Designing a minibinder against a Blastochloris viridis acetyltransferase

The starting design is a 66-residue minibinder whose two helices lie against a largely helical face of an acetyltransferase from Blastochloris viridis.

Target sequence: MVSATGLKLPEDLTARGFAVRGESDTDRPALELLYIADRWAELAHTDWTDAAKTAFLADQARLQRVHYAACYPGADRLVLKHHGAPVGRLCLAREAANWRIVDILLAPQLRNGGIGTALLRVICADAAMNGASVSIHVMASNPALRLYRRLGFRKVTQDSLYWAMEWRAASPA

Starting binder sequence: MTKEELKKLFKKFNKELRKRYVESVKIRSEKASSEKELEDLETEIYKVYRRAIILLIRVKEELEEE

The two are predicted to dock like this:
């Protein structure tokens, strides 16, 4: 199944019930819960109540949407679905010569099962066909850095919190 | 700075972060006079608090090393 944005999942994933769709308003509650689950551990050492953490993260999920819309107005906001249920989110800004993975988020039960690798490979293959590099900003402590390096992403710069990484198709010698 | 001094500062920072966040909610509801102003304010609030939380994680990790 091919989304309106042209991102096509491998057939073995679509046969397993995975699909990528444009984000709709009906996806928002599930995406908020994914965000809260993803960020919950980051607040583990605060003295905040669970209610305070939940309210903060729900608000941050909404504010993140505002921020990405302001900074990447042409970006595609995509949802990974499994048998119709949202299980991941991908925000992809496909500019001329450089595609940016603005955000990629998978439900915890899908991590380390190859789904993230498959998505990244599709993105990189499509970018290569369009003559584009792929960039991402990743927290320096993020364990996914090993995956990005393995797929051929290279660090190009860093600030105190993030590495800027870039993937390019191999050029002819 | 001793490890105990850093722990106290960390707890104080956490408390201030929560307090300032609550204040930011009130400012958003009262201050914005246009949709664009609200968008700009909300973008800045997101970025500030995201970075503050990441720094808090880094400080906590340093406190737990050794």

The binder's first helix runs past the target's His45 and Trp48 toward Phe56 and Asp59. Its second helix rests against the target's Leu63 and His67 and reaches a patch formed by Met139, Leu161 and Tyr162. All structures here are computed, and every statement about binding comes from a prediction of the interface, not a measurement. Edits always refer to binder residues.

1. Problem: What happens when Y21F removes a hydroxyl from the first helix and V59I adds a methyl group to the second? Solution: The variant is a poorer predicted binder. Phe21 still lies against the target's Phe56 and Asp59 but cannot make the tyrosine's hydrogen bond to Asp59. Position 59 of the binder has no consistent contact either way. The lost bond may matter in this setting, even though the binder's Asn14 gains one to the target's Trp48.

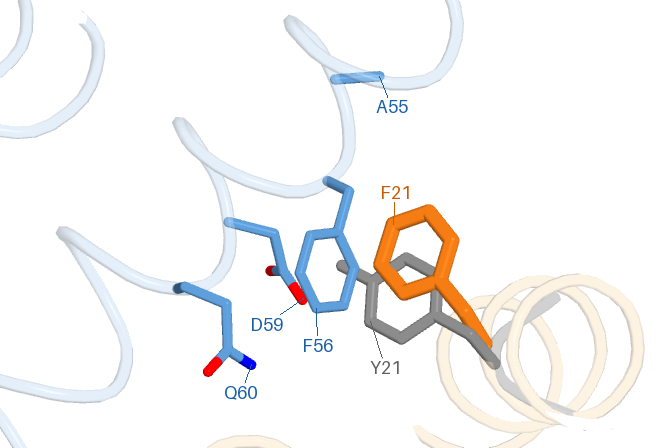
Y21F is shown with the old side chain in gray, the new one in orange, and target residues Ala55, Phe56, Asp59 and Gln60 in blue. Throughout, dashed lines are the polar contacts of just the one model drawn; only those that persist from model to model count as bonds in the text.

2. Problem: How does Y21F fare with I54K, which puts a positive charge on the second helix? Solution: The pair is computed to be strongly unfavorable. The bond to the target's Asp59 disappears again. Ile54 touched the target's Met139, Leu161 and Tyr162, whereas Lys54 gives up Met139 and adds a hydrogen bond to Tyr162. The binder's Ile53 also leaves the target's Leu43. Lysine may suit this largely nonpolar patch poorly, but its effect is not isolated.

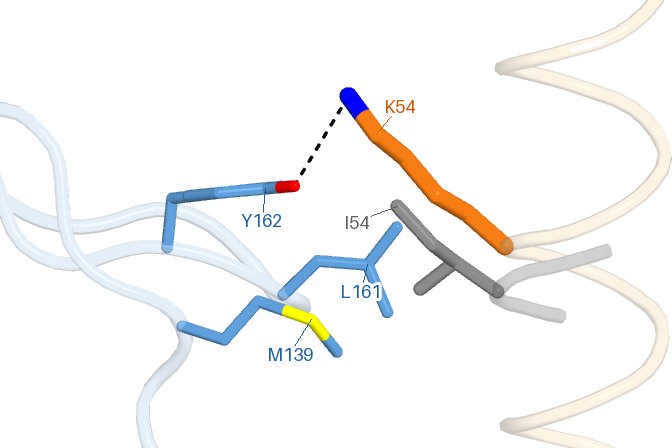
I54K is shown with the target's Met139, Leu161 and Tyr162.

3. Problem: What follows from shrinking a nonpolar residue on each helix with F10L and I53V? Solution: Predicted binding is about the same. Leu10 takes the phenylalanine's place against the target's His45, and Val53 keeps the isoleucine's contacts with the target's Leu43 and Phe56. The smaller side chains apparently still reach far enough. The starting design remains the running best.

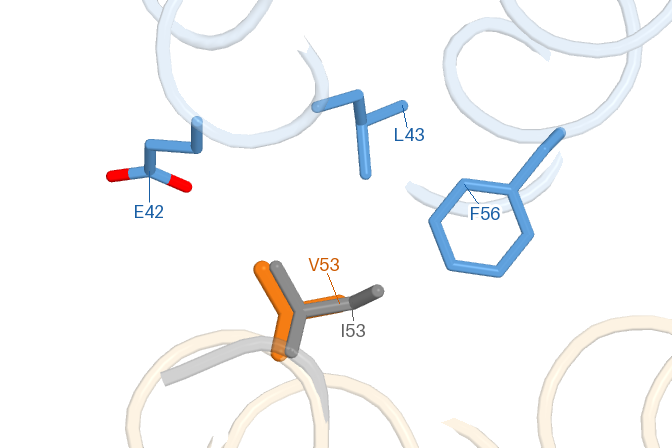
I53V is shown with the target's Glu42, Leu43 and Phe56.

4. Problem: What do N14S and R18K, one turn apart on the first helix, do together? Solution: They give a better predicted binder, which becomes the running best. Asn14 only grazed the target's loop from His45 to Trp48, while Ser14 hydrogen-bonds to Trp48, including through the backbone. Lys18 rests on Trp48 as the arginine did. Elsewhere, the binder's Glu64 gains a hydrogen bond to the target's His45, and its Ile53 shifts from the target's Leu43 to Glu42. A short polar residue may let the loop settle closer, though the two edits share the credit.

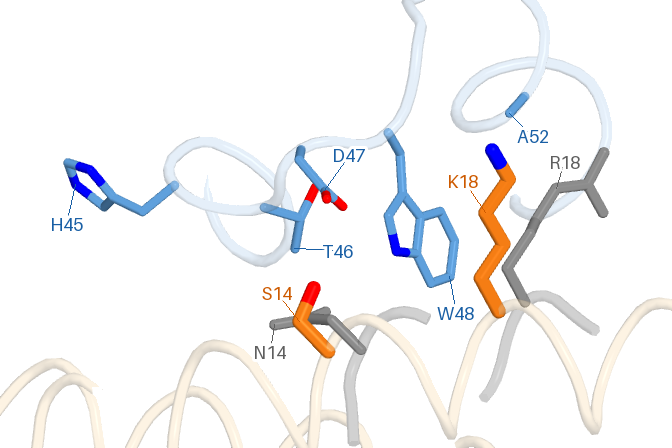
N14S and R18K are shown with the target's loop from His45 to Trp48 and its Ala52.

5. Problem: What is the effect of removing a ring with Y21A and a charge with R58N? Solution: Predicted binding is much poorer. The variant cannot be placed reliably on the target, so its contacts are unknown. Tyr21 covered the target's Phe56 and bonded to Asp59, while Arg58 touched the target's Leu161 and bonded to the backbone of Ser160. The shorter replacements plausibly fall short of these partners.

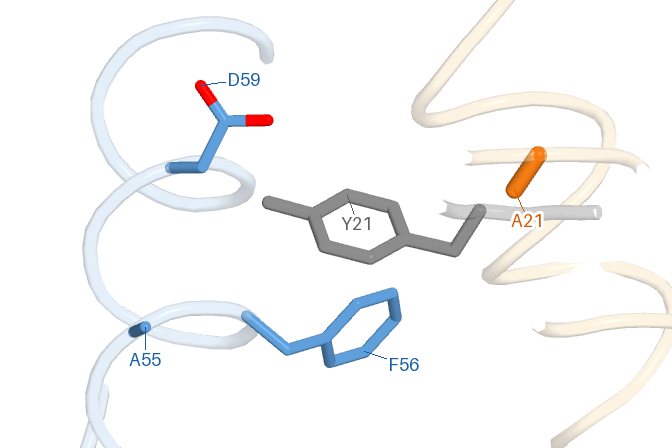
Y21A, laid onto the earlier design's pose, is shown with the target's Ala55, Phe56 and Asp59.

6. Problem: How does the first helix respond to K15V together with Y21F? Solution: This combination is computed to be highly unfavorable, and no dependable binding arrangement emerges. Lys15 merely brushed the target's Asp47, so its contacts explain little. Valine's low helix propensity could add to the loss of Tyr21's bond with the target's Asp59.

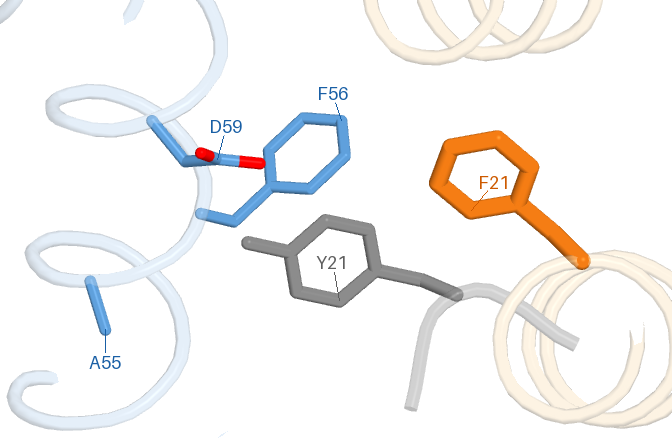
Y21F, laid onto the earlier design's pose, is shown with the target's Ala55, Phe56 and Asp59.

7. Problem: What comes of F10Y and K18L on the first helix, with T43S on the second? Solution: The trio is computed to be favorable and is carried forward. Tyr10 keeps the phenylalanine's contacts with the target's His45 and Thr46. Leu18 retains the target's Trp48 and adds Ala52, both natural partners for a nonpolar side chain. Ser43 touches the target's His67, as threonine did, and now also hydrogen-bonds to it. Either new interaction could contribute.

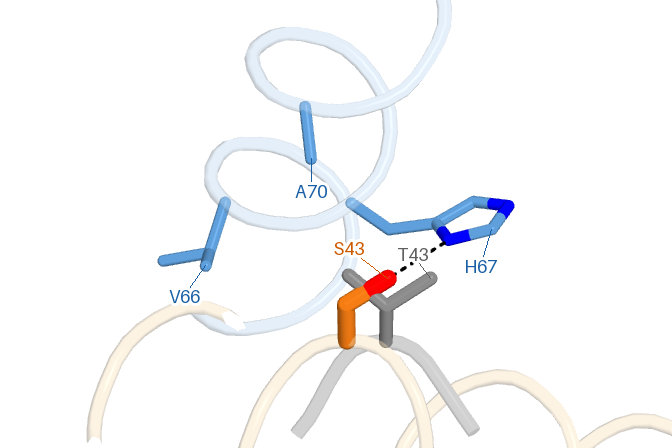
T43S is shown with the target's Val66, His67 and Ala70.

8. Problem: What if the second helix receives E42Q, L56E and K60R? Solution: The variant is a far poorer predicted binder, with no trustworthy placement. The binder's Glu42 touched the target's Leu63 and formed a salt bridge with Arg62, which neutral glutamine cannot reproduce. The binder's Leu56 barely reached the target's Thr46, and its Lys60 lay against His45. Losing the bridge is one possible cause, and a new charge at 56 disturbing the binder's own packing is another.

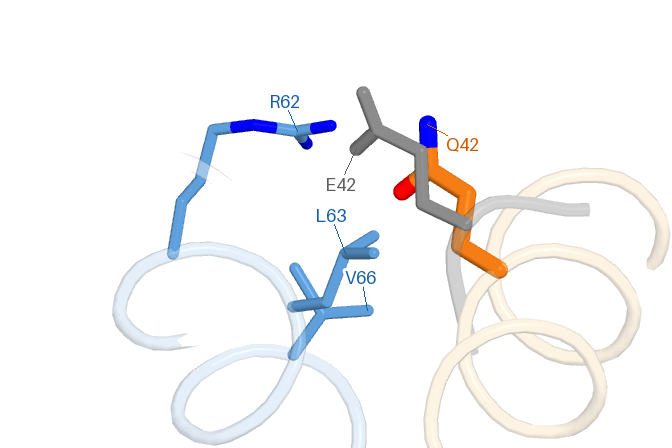
E42Q is shown with the target's Arg62, Leu63 and Val66.

9. Problem: How do Y10T, E39I and S43Y, which change side-chain size or polarity on both helices, work out? Solution: They are computed to be very unfavorable, and the binder's position becomes uncertain. Previously, Tyr10 covered the target's His45 and Thr46, Glu39 touched the target's Val66, and Ser43 bonded to the target's His67. Threonine may cover too little at 10, or tyrosine may crowd the histidine at 43, but the three edits cannot be separated.

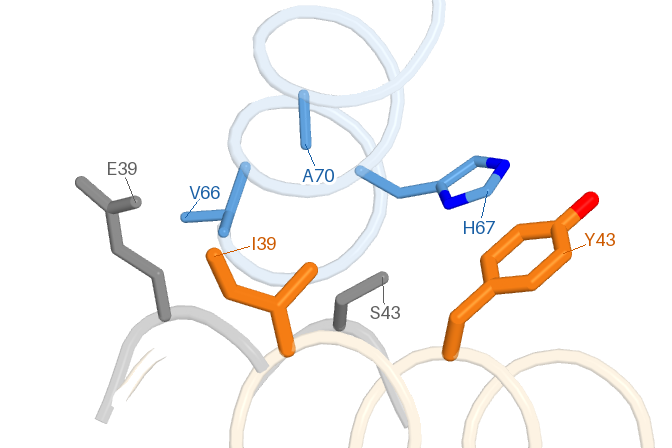
S43Y and E39I are shown with the target's Val66, His67 and Ala70.

10. Problem: What happens when Y21F is paired with Y49N, replacing a tyrosine on each helix? Solution: The result is a better predicted binder and the new running best. Tyr21 had been hydrogen-bonding to the target's Asp59 and Gln60. Phe21 gives up both bonds, keeps touching Phe56 and Asp59, and adds the target's Ala55. Asn49 retains the tyrosine's contact with Phe56 and supplies its own hydrogen bond to Gln60. The binder's Leu17 also reaches Phe56, while its Leu18 leaves the target's Ala52 and its Arg50 stops packing against the target's Arg39. Because earlier variants with Y21F lost ground, phenylalanine's value seems to depend on its surroundings, perhaps on the smaller, polar Asn49.

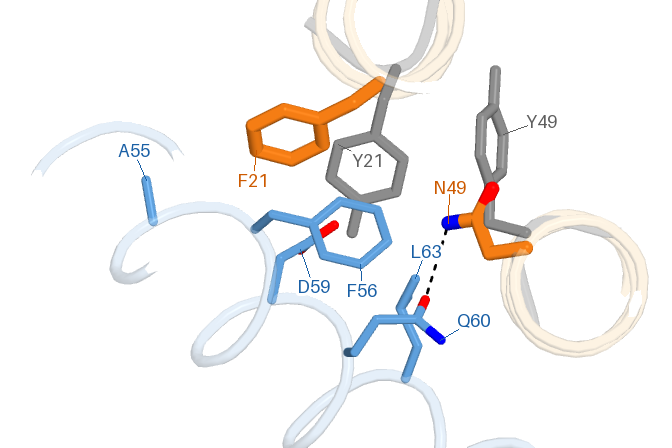
Y21F and Y49N are shown with the target's Ala55, Phe56, Asp59, Gln60 and Leu63.

11. Problem: What difference do two lysines, V25K and R58K, make? Solution: The pair is computed to be roughly neutral and is not kept. Neither valine nor lysine at 25 holds a lasting target contact. Lys58 leans on the target's Leu161 just as arginine did, presumably because both have a long hydrocarbon stem.

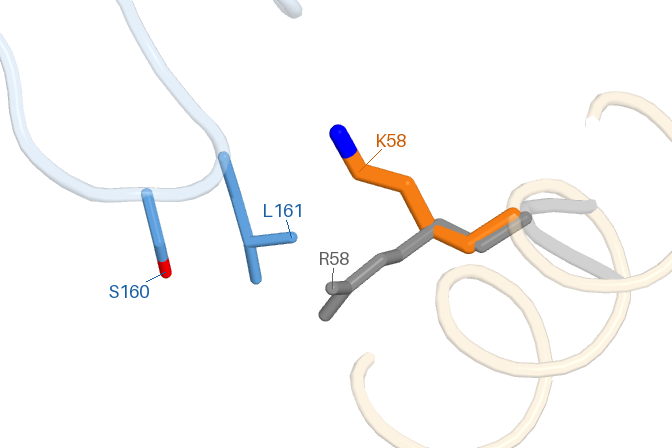
R58K is shown with the target's Ser160 and Leu161.

12. Problem: What results from removing one positive charge with R28L and adding another with I54K? Solution: The variant is computed to be unfavorable. Arg28 formed a salt bridge with the target's Asp59 and touched Leu63, despite the like charge of the target's Arg62 nearby. Leu28 makes no regular contact. Lys54 keeps the target's Leu161 and Tyr162 but loses Met139, and the binder's Arg58 slips off Leu161. Both edits remove interactions, so either may be responsible.

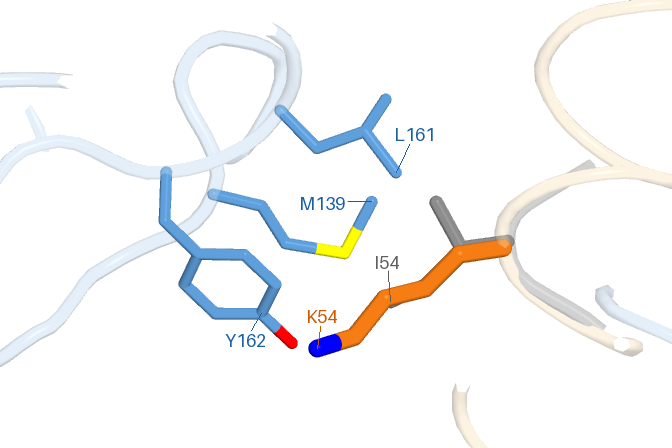
I54K is shown with the target's Met139, Leu161 and Tyr162.

13. Problem: How does a neutral, polar replacement, R28Q, do alongside I53V? Solution: This is a poorer predicted binder. Gln28 keeps neither the salt bridge to the target's Asp59 nor the contact with Leu63. Val53 retains the target's Glu42 and Phe56 and adds Leu43, while the binder's Arg50 regains contact with the target's Arg39. Since I53V was tolerated in variant 3, losing Arg28 is the likelier cause.

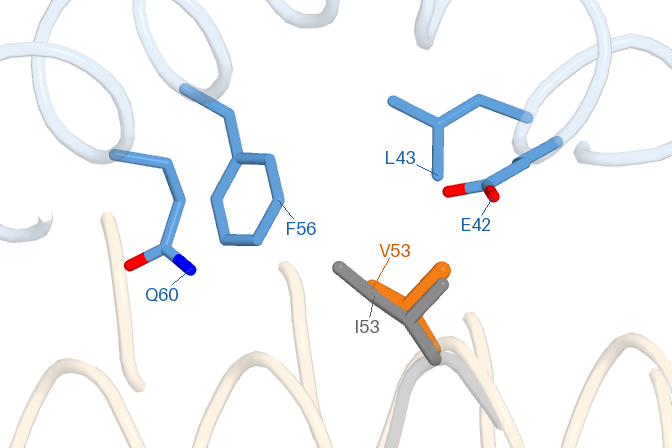
I53V is shown with the target's Glu42, Leu43, Phe56 and Gln60.

14. Problem: What if R58K joins R28Q and I53V? Solution: Predicted binding is again poorer than that of the running best. Gln28 only skims the target's Arg62, while Val53 and Lys58 preserve their predecessors' contacts. The salt bridge to the target's Asp59 is missing from all three variants that replace Arg28, which suggests that it matters.

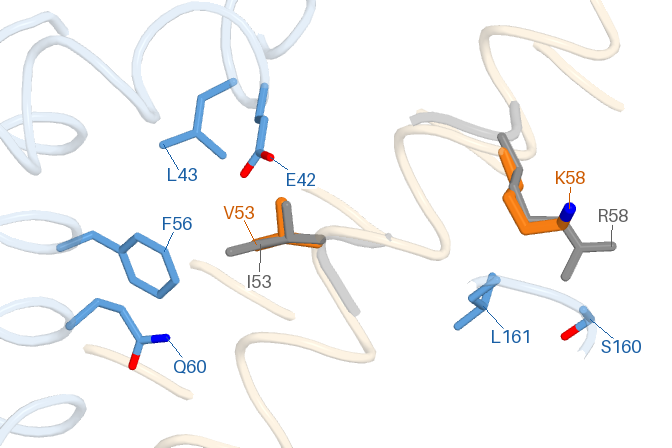
I53V and R58K are shown with the target's Glu42, Leu43, Phe56, Gln60, Ser160 and Leu161.

15. Problem: What does E39A, trimming a side chain early in the second helix, do with R58K? Solution: Predicted binding hardly changes, and the running best stands. Ala39 scarcely reaches the target's Val66, where glutamate had rested. Lys58 keeps the target's Leu161 and adds a hydrogen bond to the backbone of Ser160. Either both changes are minor or they offset each other.

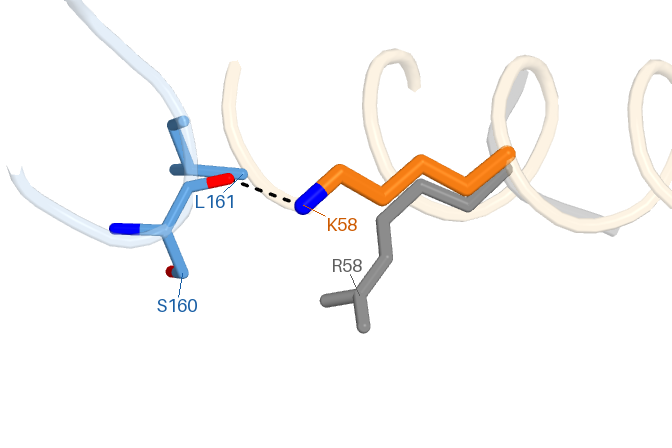
R58K is shown with the target's Ser160 and Leu161.

16. Problem: What happens when V48T and I54D make the second helix more polar? Solution: The edits are computed to be about neutral and are not carried forward. Binder position 48 has no persistent target contact before or after. Asp54 loses the target's Met139 but stays against Leu161 and Tyr162, accepting a hydrogen bond from the tyrosine. That bond may offset the lost packing, including the binder's Arg58 leaving Leu161.

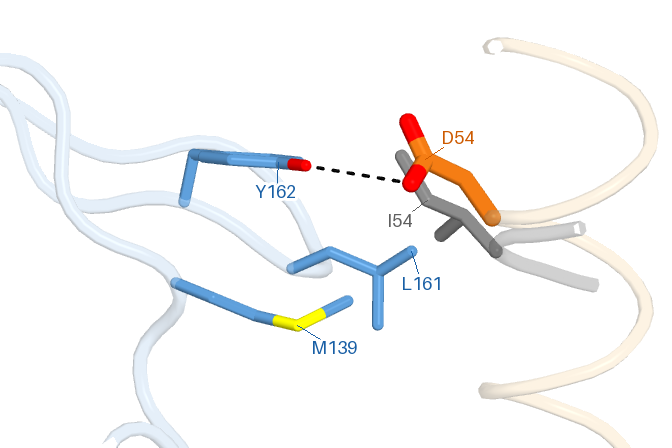
I54D is shown with the target's Met139, Leu161 and Tyr162.

17. Problem: How does I54D fare in the company of V25K? Solution: This variant roughly matches the running best in predicted binding and does not replace it. Lys25 makes only glancing contact with the target's Asp59. Asp54 again trades the target's Met139 for a hydrogen bond to Tyr162. Lysine made the same trade in variant 2, which fared badly, so these contacts alone do not explain the outcomes.

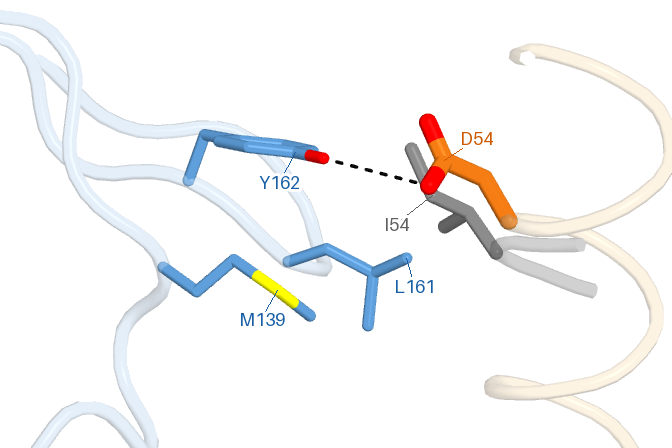
I54D is shown with the target's Met139, Leu161 and Tyr162.

18. Problem: What follows when L17F adds a ring to the first helix, together with I54D and R58K? Solution: The variant is a much poorer predicted binder. Phe17 touches the target's Trp48 and Phe56, as leucine did, and Lys58 stays on the target's Leu161. Asp54 bonds to the target's Tyr162 and keeps Met139, but it loses Leu161 and sits near the like charge of the target's Glu42. Since I54D and R58K were each tolerated earlier, crowding by Phe17 is a suspect, as is this repulsion.

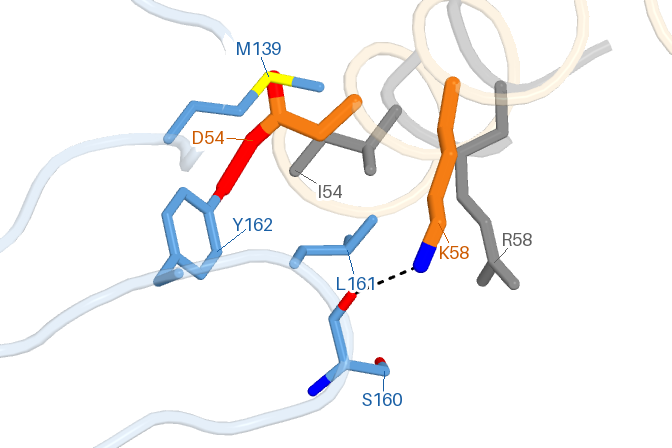
I54D and R58K are shown with the target's Met139, Ser160, Leu161 and Tyr162.

The best design overall is variant 10, a far better predicted binder than the start, with a confidently modelled interface. It carries F10Y, N14S, R18L (by way of lysine), Y21F, T43S and Y49N.

Final binder sequence: MTKEELKKLYKKFSKELLKRFVESVKIRSEKASSEKELEDLESEIYKVNRRAIILLIRVKEELEEE

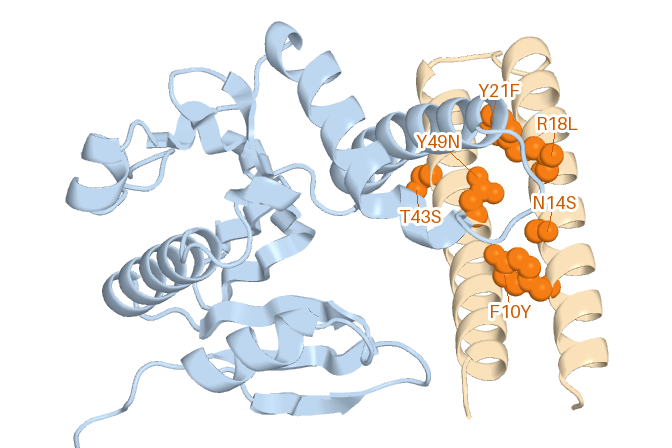
The final complex is shown with the target in pale blue, the binder in pale orange, and side chains that differ from the start as orange spheres.

On the binder's first helix, the predictions favor a sizeable side chain at 10 against the target's His45, a small polar Ser14 beside its Trp48, and leucines at 17 and 18 against that tryptophan. They favor an aromatic ring at 21 over the target's Phe56, with phenylalanine succeeding only alongside Asn49, which bonds to the target's Gln60. Arg28, paired with the target's Asp59, has the most consistent support.

On the second helix, the favored arrangement has Glu42 bridging to the target's Arg62, Ser43 bonding to its His67, and Ile54 on its Met139, Leu161 and Tyr162. The binder's Tyr46 and Arg50, never varied, bond to the target's Gln64 and Glu42 respectively. Valine at 53, lysine at 58 and, in some settings, aspartate at 54 are tolerated.

The predictions argue against neutralizing the binder's Arg28 or placing lysine at 54. More tentatively, since each edit came with others, they discourage removing the ring at 21, losing the charge at 42, and adding bulk at 17 or 43.